The target is a DUF4031 domain-containing protein, and the binder is a 123-residue nanobody.

Target sequence: MIYVDTVRHYPSCKLLYKYWCHLATDGDLEELHTFAAQLGLKRSWFQPSHSGRFPHYDLVPSKRELALQLGAVAVDPVELMRVCYPDTWKVVTAGSERSAARE

Starting binder: QVQLQESGGGLVQAGGSLRLSCTASGRTSSIIMMGWFRQAPGKDREFVAAIMRNGYIIDNAGSVKGRFTISRDNAKNTVYLQMNSLKPEDTAVYYCAARARRSPTSREYVDYWGQGTQVTVSS

In silico complex, binder last:
């Protein structure tokens, strides 16, 4: 699935635009890149995985609205971390009894 | 639904290397993440490393920092764990795991487990 999160204000961002959200997937990256191309994003704007960050594109609010029209799923920060951030798997499985019961 | 088959375990001397493999079969298109856990005798199962379908990788930096590398071959539905600079404390049963969607549009997940492969590191 393709996800968008909540628009946040980045007042210290050195770019002209100060309001951003993330476009991400829990599926194949080629699906993300194809979807991003429909938004008019360049492949070179892709942010690969790095310290604490899942692979994503950054979206301004107008691109977020277009992404929703094209079928992206809006998620809050908790749900985004659950679907795109494998540290939740680490926590759940380390929790033993609770992880088994949720299956 | 999903079946996991590990291979590549065995006996190795300290400082040596092993590569574990895990091949998924069945409903592999539903898998969003694959990884490795290990369980030493008398201890709880411990997370080792995982790779998401989107390519995001995490590992247990405390116990395996810089020594273990996870990778994936999408064409073969296979994940690998390259284990270098092995120590006796790495001795454990290593389990492959996969997290899959319960259904094509669900954000609920089911975890599948392999039977495990023994890794023994001698002094």
């Amino acid at each position: 699935m393709i996800y968008v999160d909540t628009v946040r204000h980045y007042p210290s961002c050195k770019l002209l635009y100060k309001y951003w959200c993330h476009l991400a997937t829990d599926g194949d990256l080629e699906e993300l890149h194809t979807f991003a191309a429909q938004l008019g994003l360049k492949r070179s704007w892709f942010q690969p995985s790095h310290s604490g960050r899942f692979p994503h594109y950054d979206l301004v609010p107008s691109k977020r609205e277009l992404a929703l029209q094209l079928g992206a799923v809006a998620v809050d920060p908790v749900e985004l971390m659950r679907v795109c951030y494998p540290d939740t798997w680490k926590v759940v499985t380390a929790g033993s009894e609770r992880s088994a019961a949720r299956e | 639904q999903v079946q996991l088959q590990e291979s590549g375990g065995g006996l190795v001397q300290a400082g040596g290397s092993l590569r574990l493999s895990c091949t998924a079969s069945g409903r592999t298109s539903s898998i969003i993440m694959m990884g490795w856990f290990r369980q030493a005798p008398g201890k709880d199962r411990e997370f080792v490393a995982a790779i998401m379908r989107n390519g995001y990788i995490i590992d247990n930096a405390g116990s395996v920092k810089g020594r273990f590398t996870i990778s994936r071959d999408n064409a073969k539905n296979t994940v690998y764990l390259q284990m270098n600079s092995l120590k006796p404390e790495d001795t454990a049963v290593y389990y492959c795991a996969a997290r899959a969607r319960r259904s094509p549009t669900s954000r609920e997940y089911v975890d599948y487990w392999g039977q495990g492969t023994q890794v023994t590191v001698s002094s």

The site is mostly loops, including an acidic stretch at target D26 and D28 and a largely hydrophobic one at Y85, P86 and W89, beside a helix bearing E79, R82 and V83. Numbering runs sequentially along each chain, without an antibody scheme. All structures and binding outcomes here are predicted rather than measured. Each mutant is built on and compared with the reference, the best design so far.

## Mutant 1: I58V/A98G

Problem: Is I58V/A98G predicted to bind more strongly or more weakly than the starting reference?

Solution: More strongly, so it becomes the reference. In CDR2, V58 keeps isoleucine's contact with target K90 and adds Y85. CDR3 position 98 only grazes target W89 before and after. Neither substitution can be credited alone.

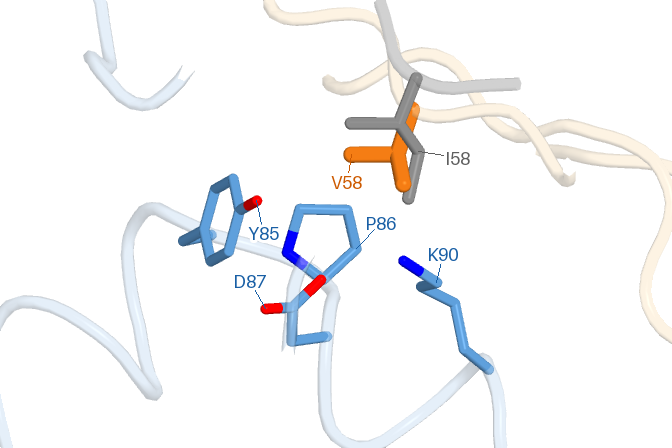
I58V near target Y85 and K90, with the old side chain gray, the new one orange and target residues blue. Each close-up shows one of several predicted models, with close polar atoms joined by dashes; the text follows the consensus of the predictions, so the two can differ.

## Mutant 2: Y56V

Problem: Does Y56V make the binder stick better?

Solution: Yes, predicted binding improves greatly, and V56 is kept. The CDR2 tyrosine lies against target S49, R53, F54, P55 and Y85, whereas valine retains only P55 and Y85. A compact hydrophobic side chain may fit these rings more comfortably, despite touching less.

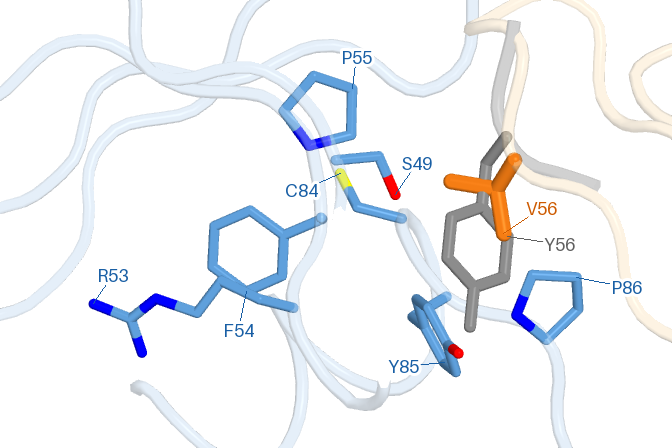
Y56V with target S49, R53, F54, P55 and Y85.

## Mutant 3: N54H

Problem: Would you expect N54H to help the binder engage the target?

Solution: No, it is predicted to hinder engagement, so N54 stays. This CDR2 asparagine hydrogen-bonds to the target backbone at T25, G27 and C84. Histidine adds packing against target D26 and L29 but loses the T25 bond, suggesting that the small amide's bonding geometry matters more than extra surface.

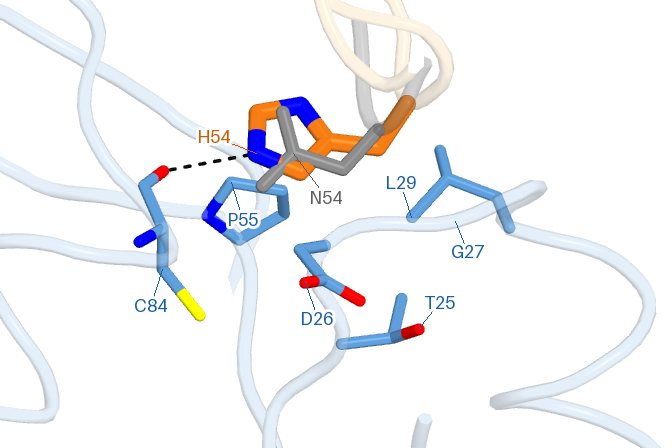
N54H with target T25, D26, G27, L29 and C84.

## Mutant 4: M33Q

Problem: Is the M33Q mutant a poorer binder than the reference?

Solution: No, it is modelled as a better one and carried forward. In CDR1, glutamine preserves methionine's packing against target P86 and W89, and also meets D87, hydrogen-bonding to its backbone. Similar reach with a polar tip probably explains the gain.

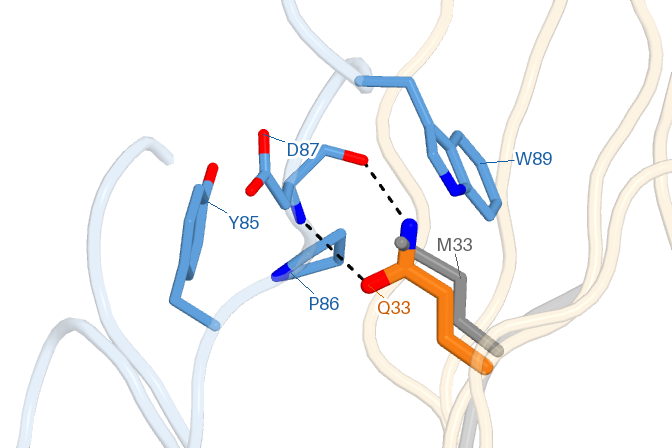
M33Q with target P86, D87 and W89.

## Mutant 5: R99L/Y109L

Problem: Is R99L/Y109L bad news for binding?

Solution: Yes, predicted binding falls sharply, and the pair is dropped. In CDR3, L99 still rests on target W89 but cannot make arginine's salt bridge to D87. Binder position 109 makes only glancing contact either way. The pose shifts, and binder Q33 also loses target D87. Releasing that aspartate may be the cost, though the substitutions are not separated.

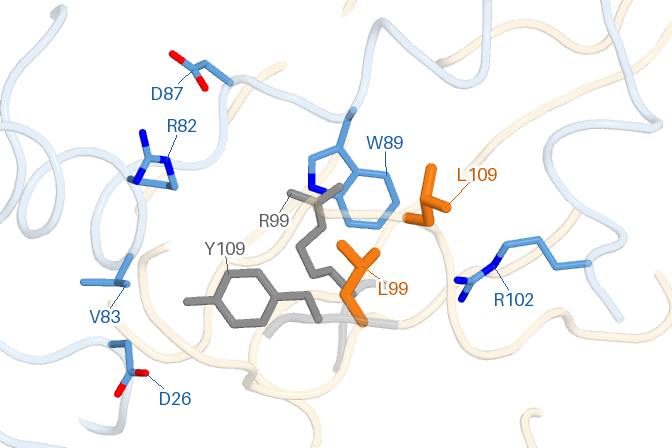
R99L/Y109L with target R82, D87 and W89.

## Mutant 6: R107P

Problem: Which better describes R107P, a stronger binder than the reference or a weaker one?

Solution: A much weaker one in the prediction, so the reference stands. The CDR3 arginine contacts target Y3 and V83, forms a salt bridge with E79 and bonds through its backbone to R82. Proline merely brushes target R82, the pose moves, and binder Q33 loses target D87. These losses apparently go uncompensated.

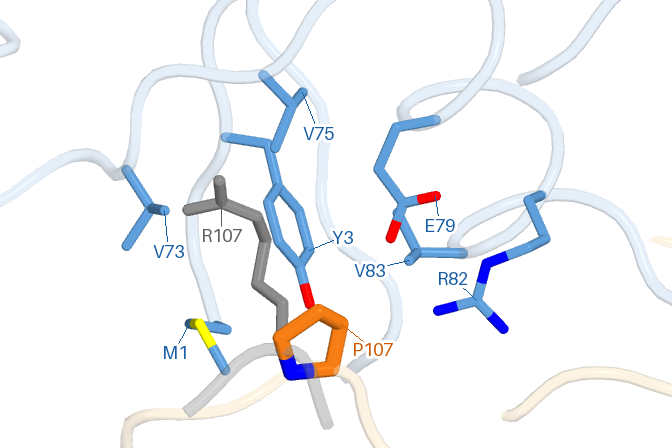
R107P with target Y3, E79, R82 and V83.

## Mutant 7: D111E

Problem: Does D111E improve the binder's hold on the target?

Solution: No, computed binding stays roughly where it was, and D111 remains. Either acid at this CDR3 position packs against and hydrogen-bonds to target W89, so the extra methylene seems to add little.

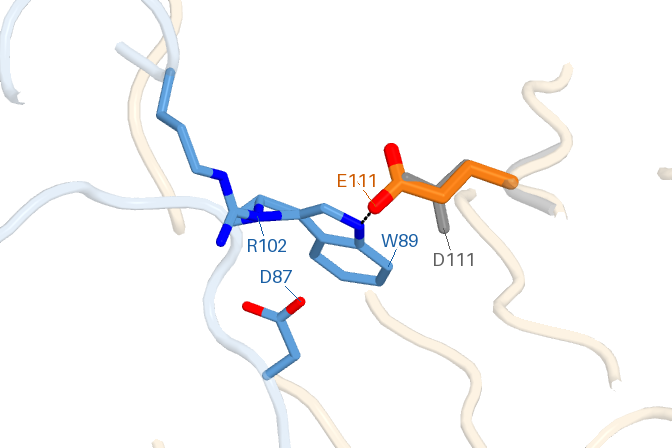
D111E with target D87 and W89.

## Mutant 8: R107P/E108Q/Y109T

Problem: Would you expect R107P/E108Q/Y109T to help engagement?

Solution: Yes, it is predicted to help, and all three substitutions enter the reference. P107 gives up arginine's contacts, but Q108 reaches target R82 and D87, where glutamate had no steady partner. T109 only skims target W89. The pose shifts, bringing binder P104 onto target V75 and E79, and binder I32 onto target D26. Binder R99, R101 and D111 lose their polar links to target D87, Y3 and W89, respectively.

Since R107P alone fares badly, its CDR3 neighbours appear to allow a different fit. Neutral glutamine may sit more easily beside target D87, but its contribution is not isolated.

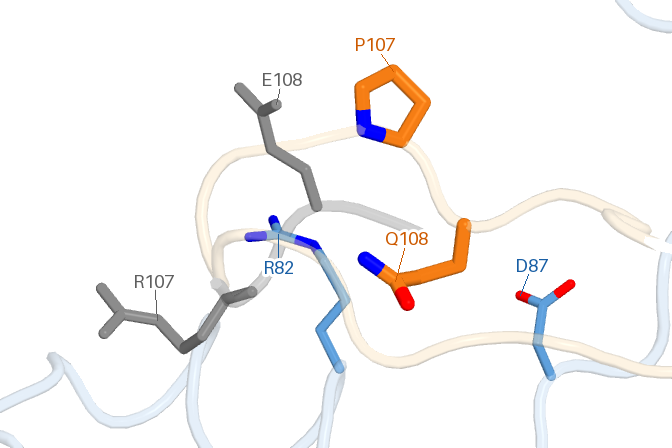
R107P and E108Q with target R82 and D87, the old binder laid onto the new pose.

## Mutant 9: R99S

Problem: Is the R99S mutant a poorer binder than the reference?

Solution: Yes, it is predicted to be far poorer and is discarded. R99 lies against target W89, while the serine mutant has no reliable placement. Serine is probably too short to cover the indole ring, though that contact alone hardly explains so large a loss.

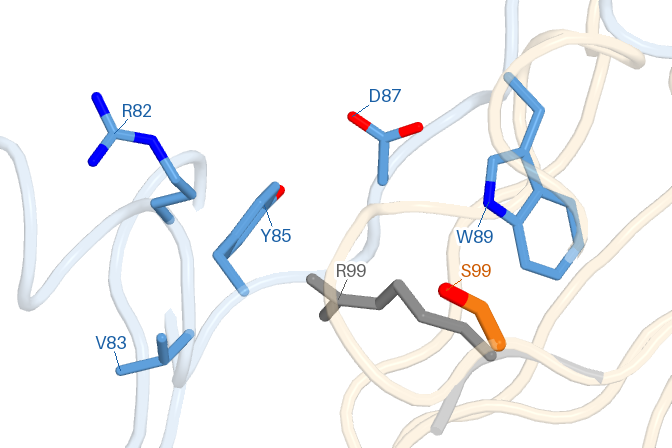
R99S laid onto the earlier design's pose, with target D87 and W89.

## Mutant 10: N54Y/R99K

Problem: Does N54Y/R99K spell trouble for binding?

Solution: Yes, expected binding is much worse, and neither substitution is kept. No dependable complex emerges. Tyrosine may crowd the target backbone at T25 and C84, where binder N54 bonds, and lysine lacks arginine's flat group for lying on target W89. Either could be responsible.

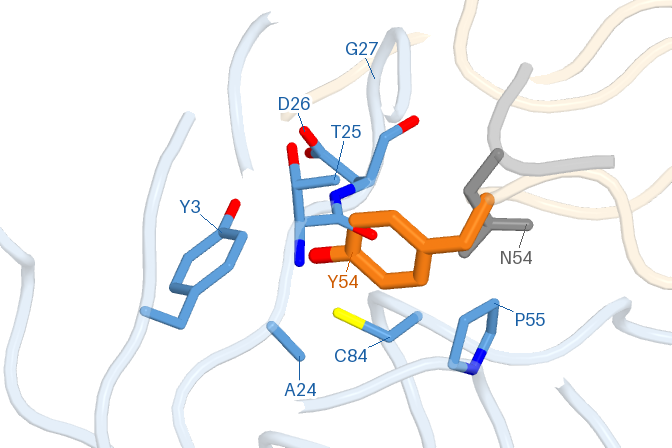
N54Y laid onto the earlier design's pose, with target T25, G27 and C84.

## Mutant 11: R101K

Problem: Does R101K give a stronger binder than the reference, or a weaker one?

Solution: A far weaker one as modelled, so R101 stays. This CDR3 arginine touches target M1 and forms a salt bridge with D26, while lysine scarcely reaches either. Charge alone seems insufficient without arginine's longer reach and forked tip.

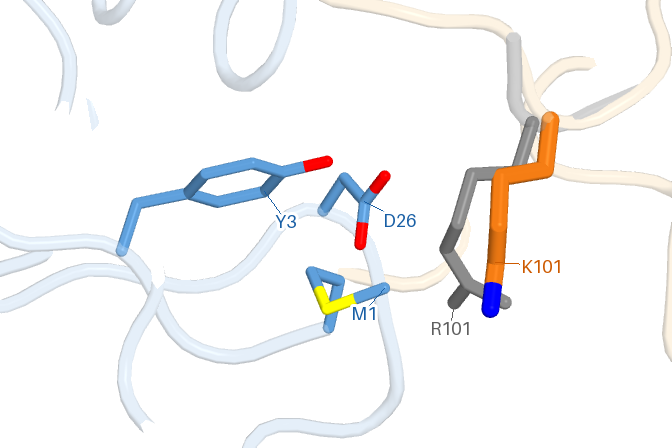
R101K with target M1, Y3 and D26.

## Mutant 12: I32Y/V56K/P104I

Problem: Does I32Y/V56K/P104I make the binder stick better?

Solution: No, predicted binding drops steeply, and the reference holds. Each CDR has a packing residue replaced: I32 meets target D26, V56 meets target P55, Y85 and P86, and P104 meets the target helix. The mutant cannot be placed with confidence, so added bulk, buried charge and altered loop shape all remain possible causes.

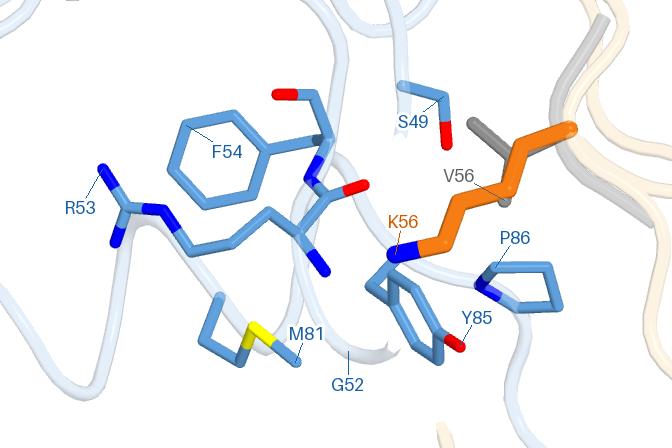
V56K laid onto the earlier design's pose, with target F54, Y85 and P86.

## Mutant 13: R99N

Problem: Should R99N help the binder engage the target?

Solution: No, it is expected to hinder engagement severely and is set aside. The bound arrangement becomes uncertain. Like serine, asparagine is short and neutral, and probably cannot replace arginine against target W89.

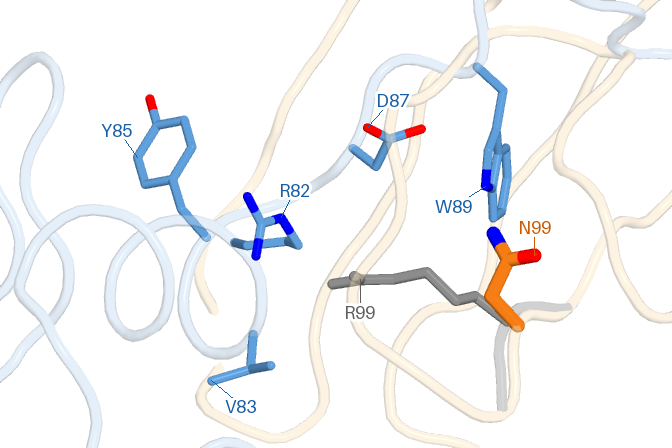
R99N laid onto the earlier design's pose, with target D87 and W89.

## Mutant 14: R99W/P104W

Problem: Is R99W/P104W a poorer binder than the reference?

Solution: Yes, far poorer by prediction, so it is not kept. R99 contacts target W89, while P104 nestles against target V75, E79 and V83 and bonds through its backbone to R82. The tryptophans may be too bulky, but without a trustworthy pose or separate mutants, neither can be singled out.

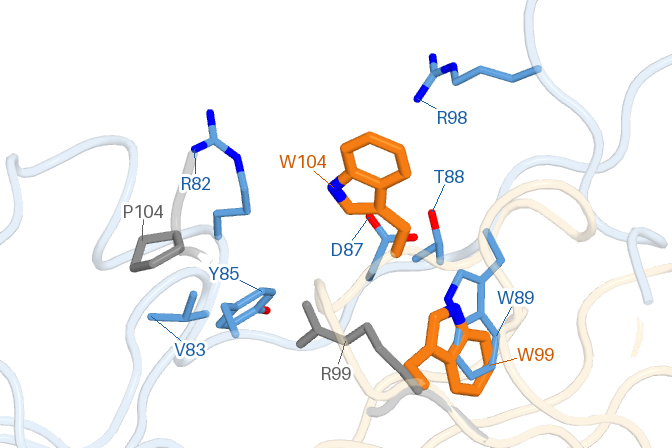
R99W/P104W laid onto the earlier design's pose, with target R82, V83 and W89.

## Mutant 15: V56E/P104V

Problem: Is V56E/P104V bad news for binding?

Solution: Yes, computed binding is much weaker, and the reference is unchanged. No convincing pose is found. Glutamate may bring charge against target P55, Y85 and P86, while valine removes proline's backbone constraint beside the target helix. Their separate effects are unknown.

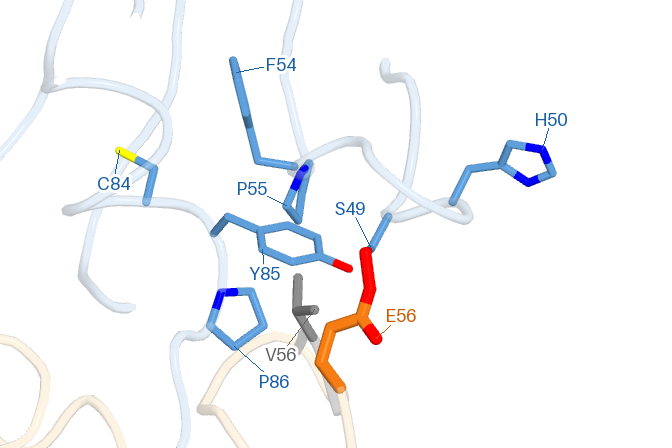
V56E with target P55, Y85 and P86.

## Mutant 16: I57R

Problem: Is the I57R mutant a stronger binder than the reference, or a weaker one?

Solution: Neither; it is predicted to bind equivalently, and I57 remains. Both side chains at this CDR2 position only graze target P86, which probably explains the tolerance.

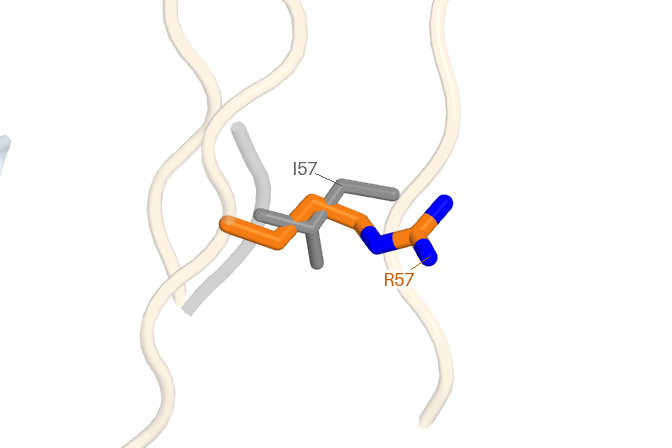
I57R, with no target residue close enough to be drawn.

## The resulting design

The best design is mutant 8, carrying M33Q/Y56V/I58V/A98G/R107P/E108Q/Y109T. It is predicted to bind far better than the start, with a confidently modelled interface.

Final binder: QVQLQESGGGLVQAGGSLRLSCTASGRTSSIIQMGWFRQAPGKDREFVAAIMRNGVIVDNAGSVKGRFTISRDNAKNTVYLQMNSLKPEDTAVYYCAGRARRSPTSPQTVDYWGQGTQVTVSS

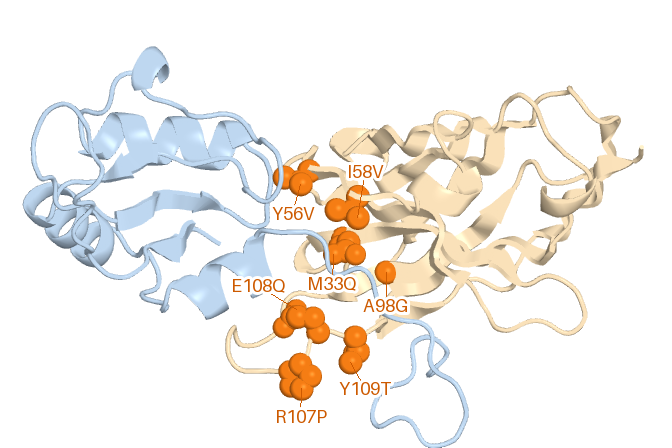
The whole final complex, with the target pale blue, the binder pale orange and side chains that differ from the start as orange spheres.

## What this target wants

Around target P55, Y85 and P86, the predictions favor compact hydrophobic side chains, especially binder V56, accompanied by V58 and M52. Target W89 is covered by binder F37, F47, Q33 and R99. Glutamine at 33 adds a bond to the target D87 backbone, and arginine is preferred at 99.

Along target T25 to D28, they favor precise polar contacts: binder N54 for backbone hydrogen bonds, and binder R53 and R101 for salt bridges. The target helix accepts binder R107 or, better, the shifted fit using P104 and Q108.

They disfavor short polar residues at binder position 99, lysine at 101, rings at 54 or 56, and R107P without its neighbouring substitutions. Charge at 56 and replacement of P104 also look risky, though that evidence comes only from combined substitutions.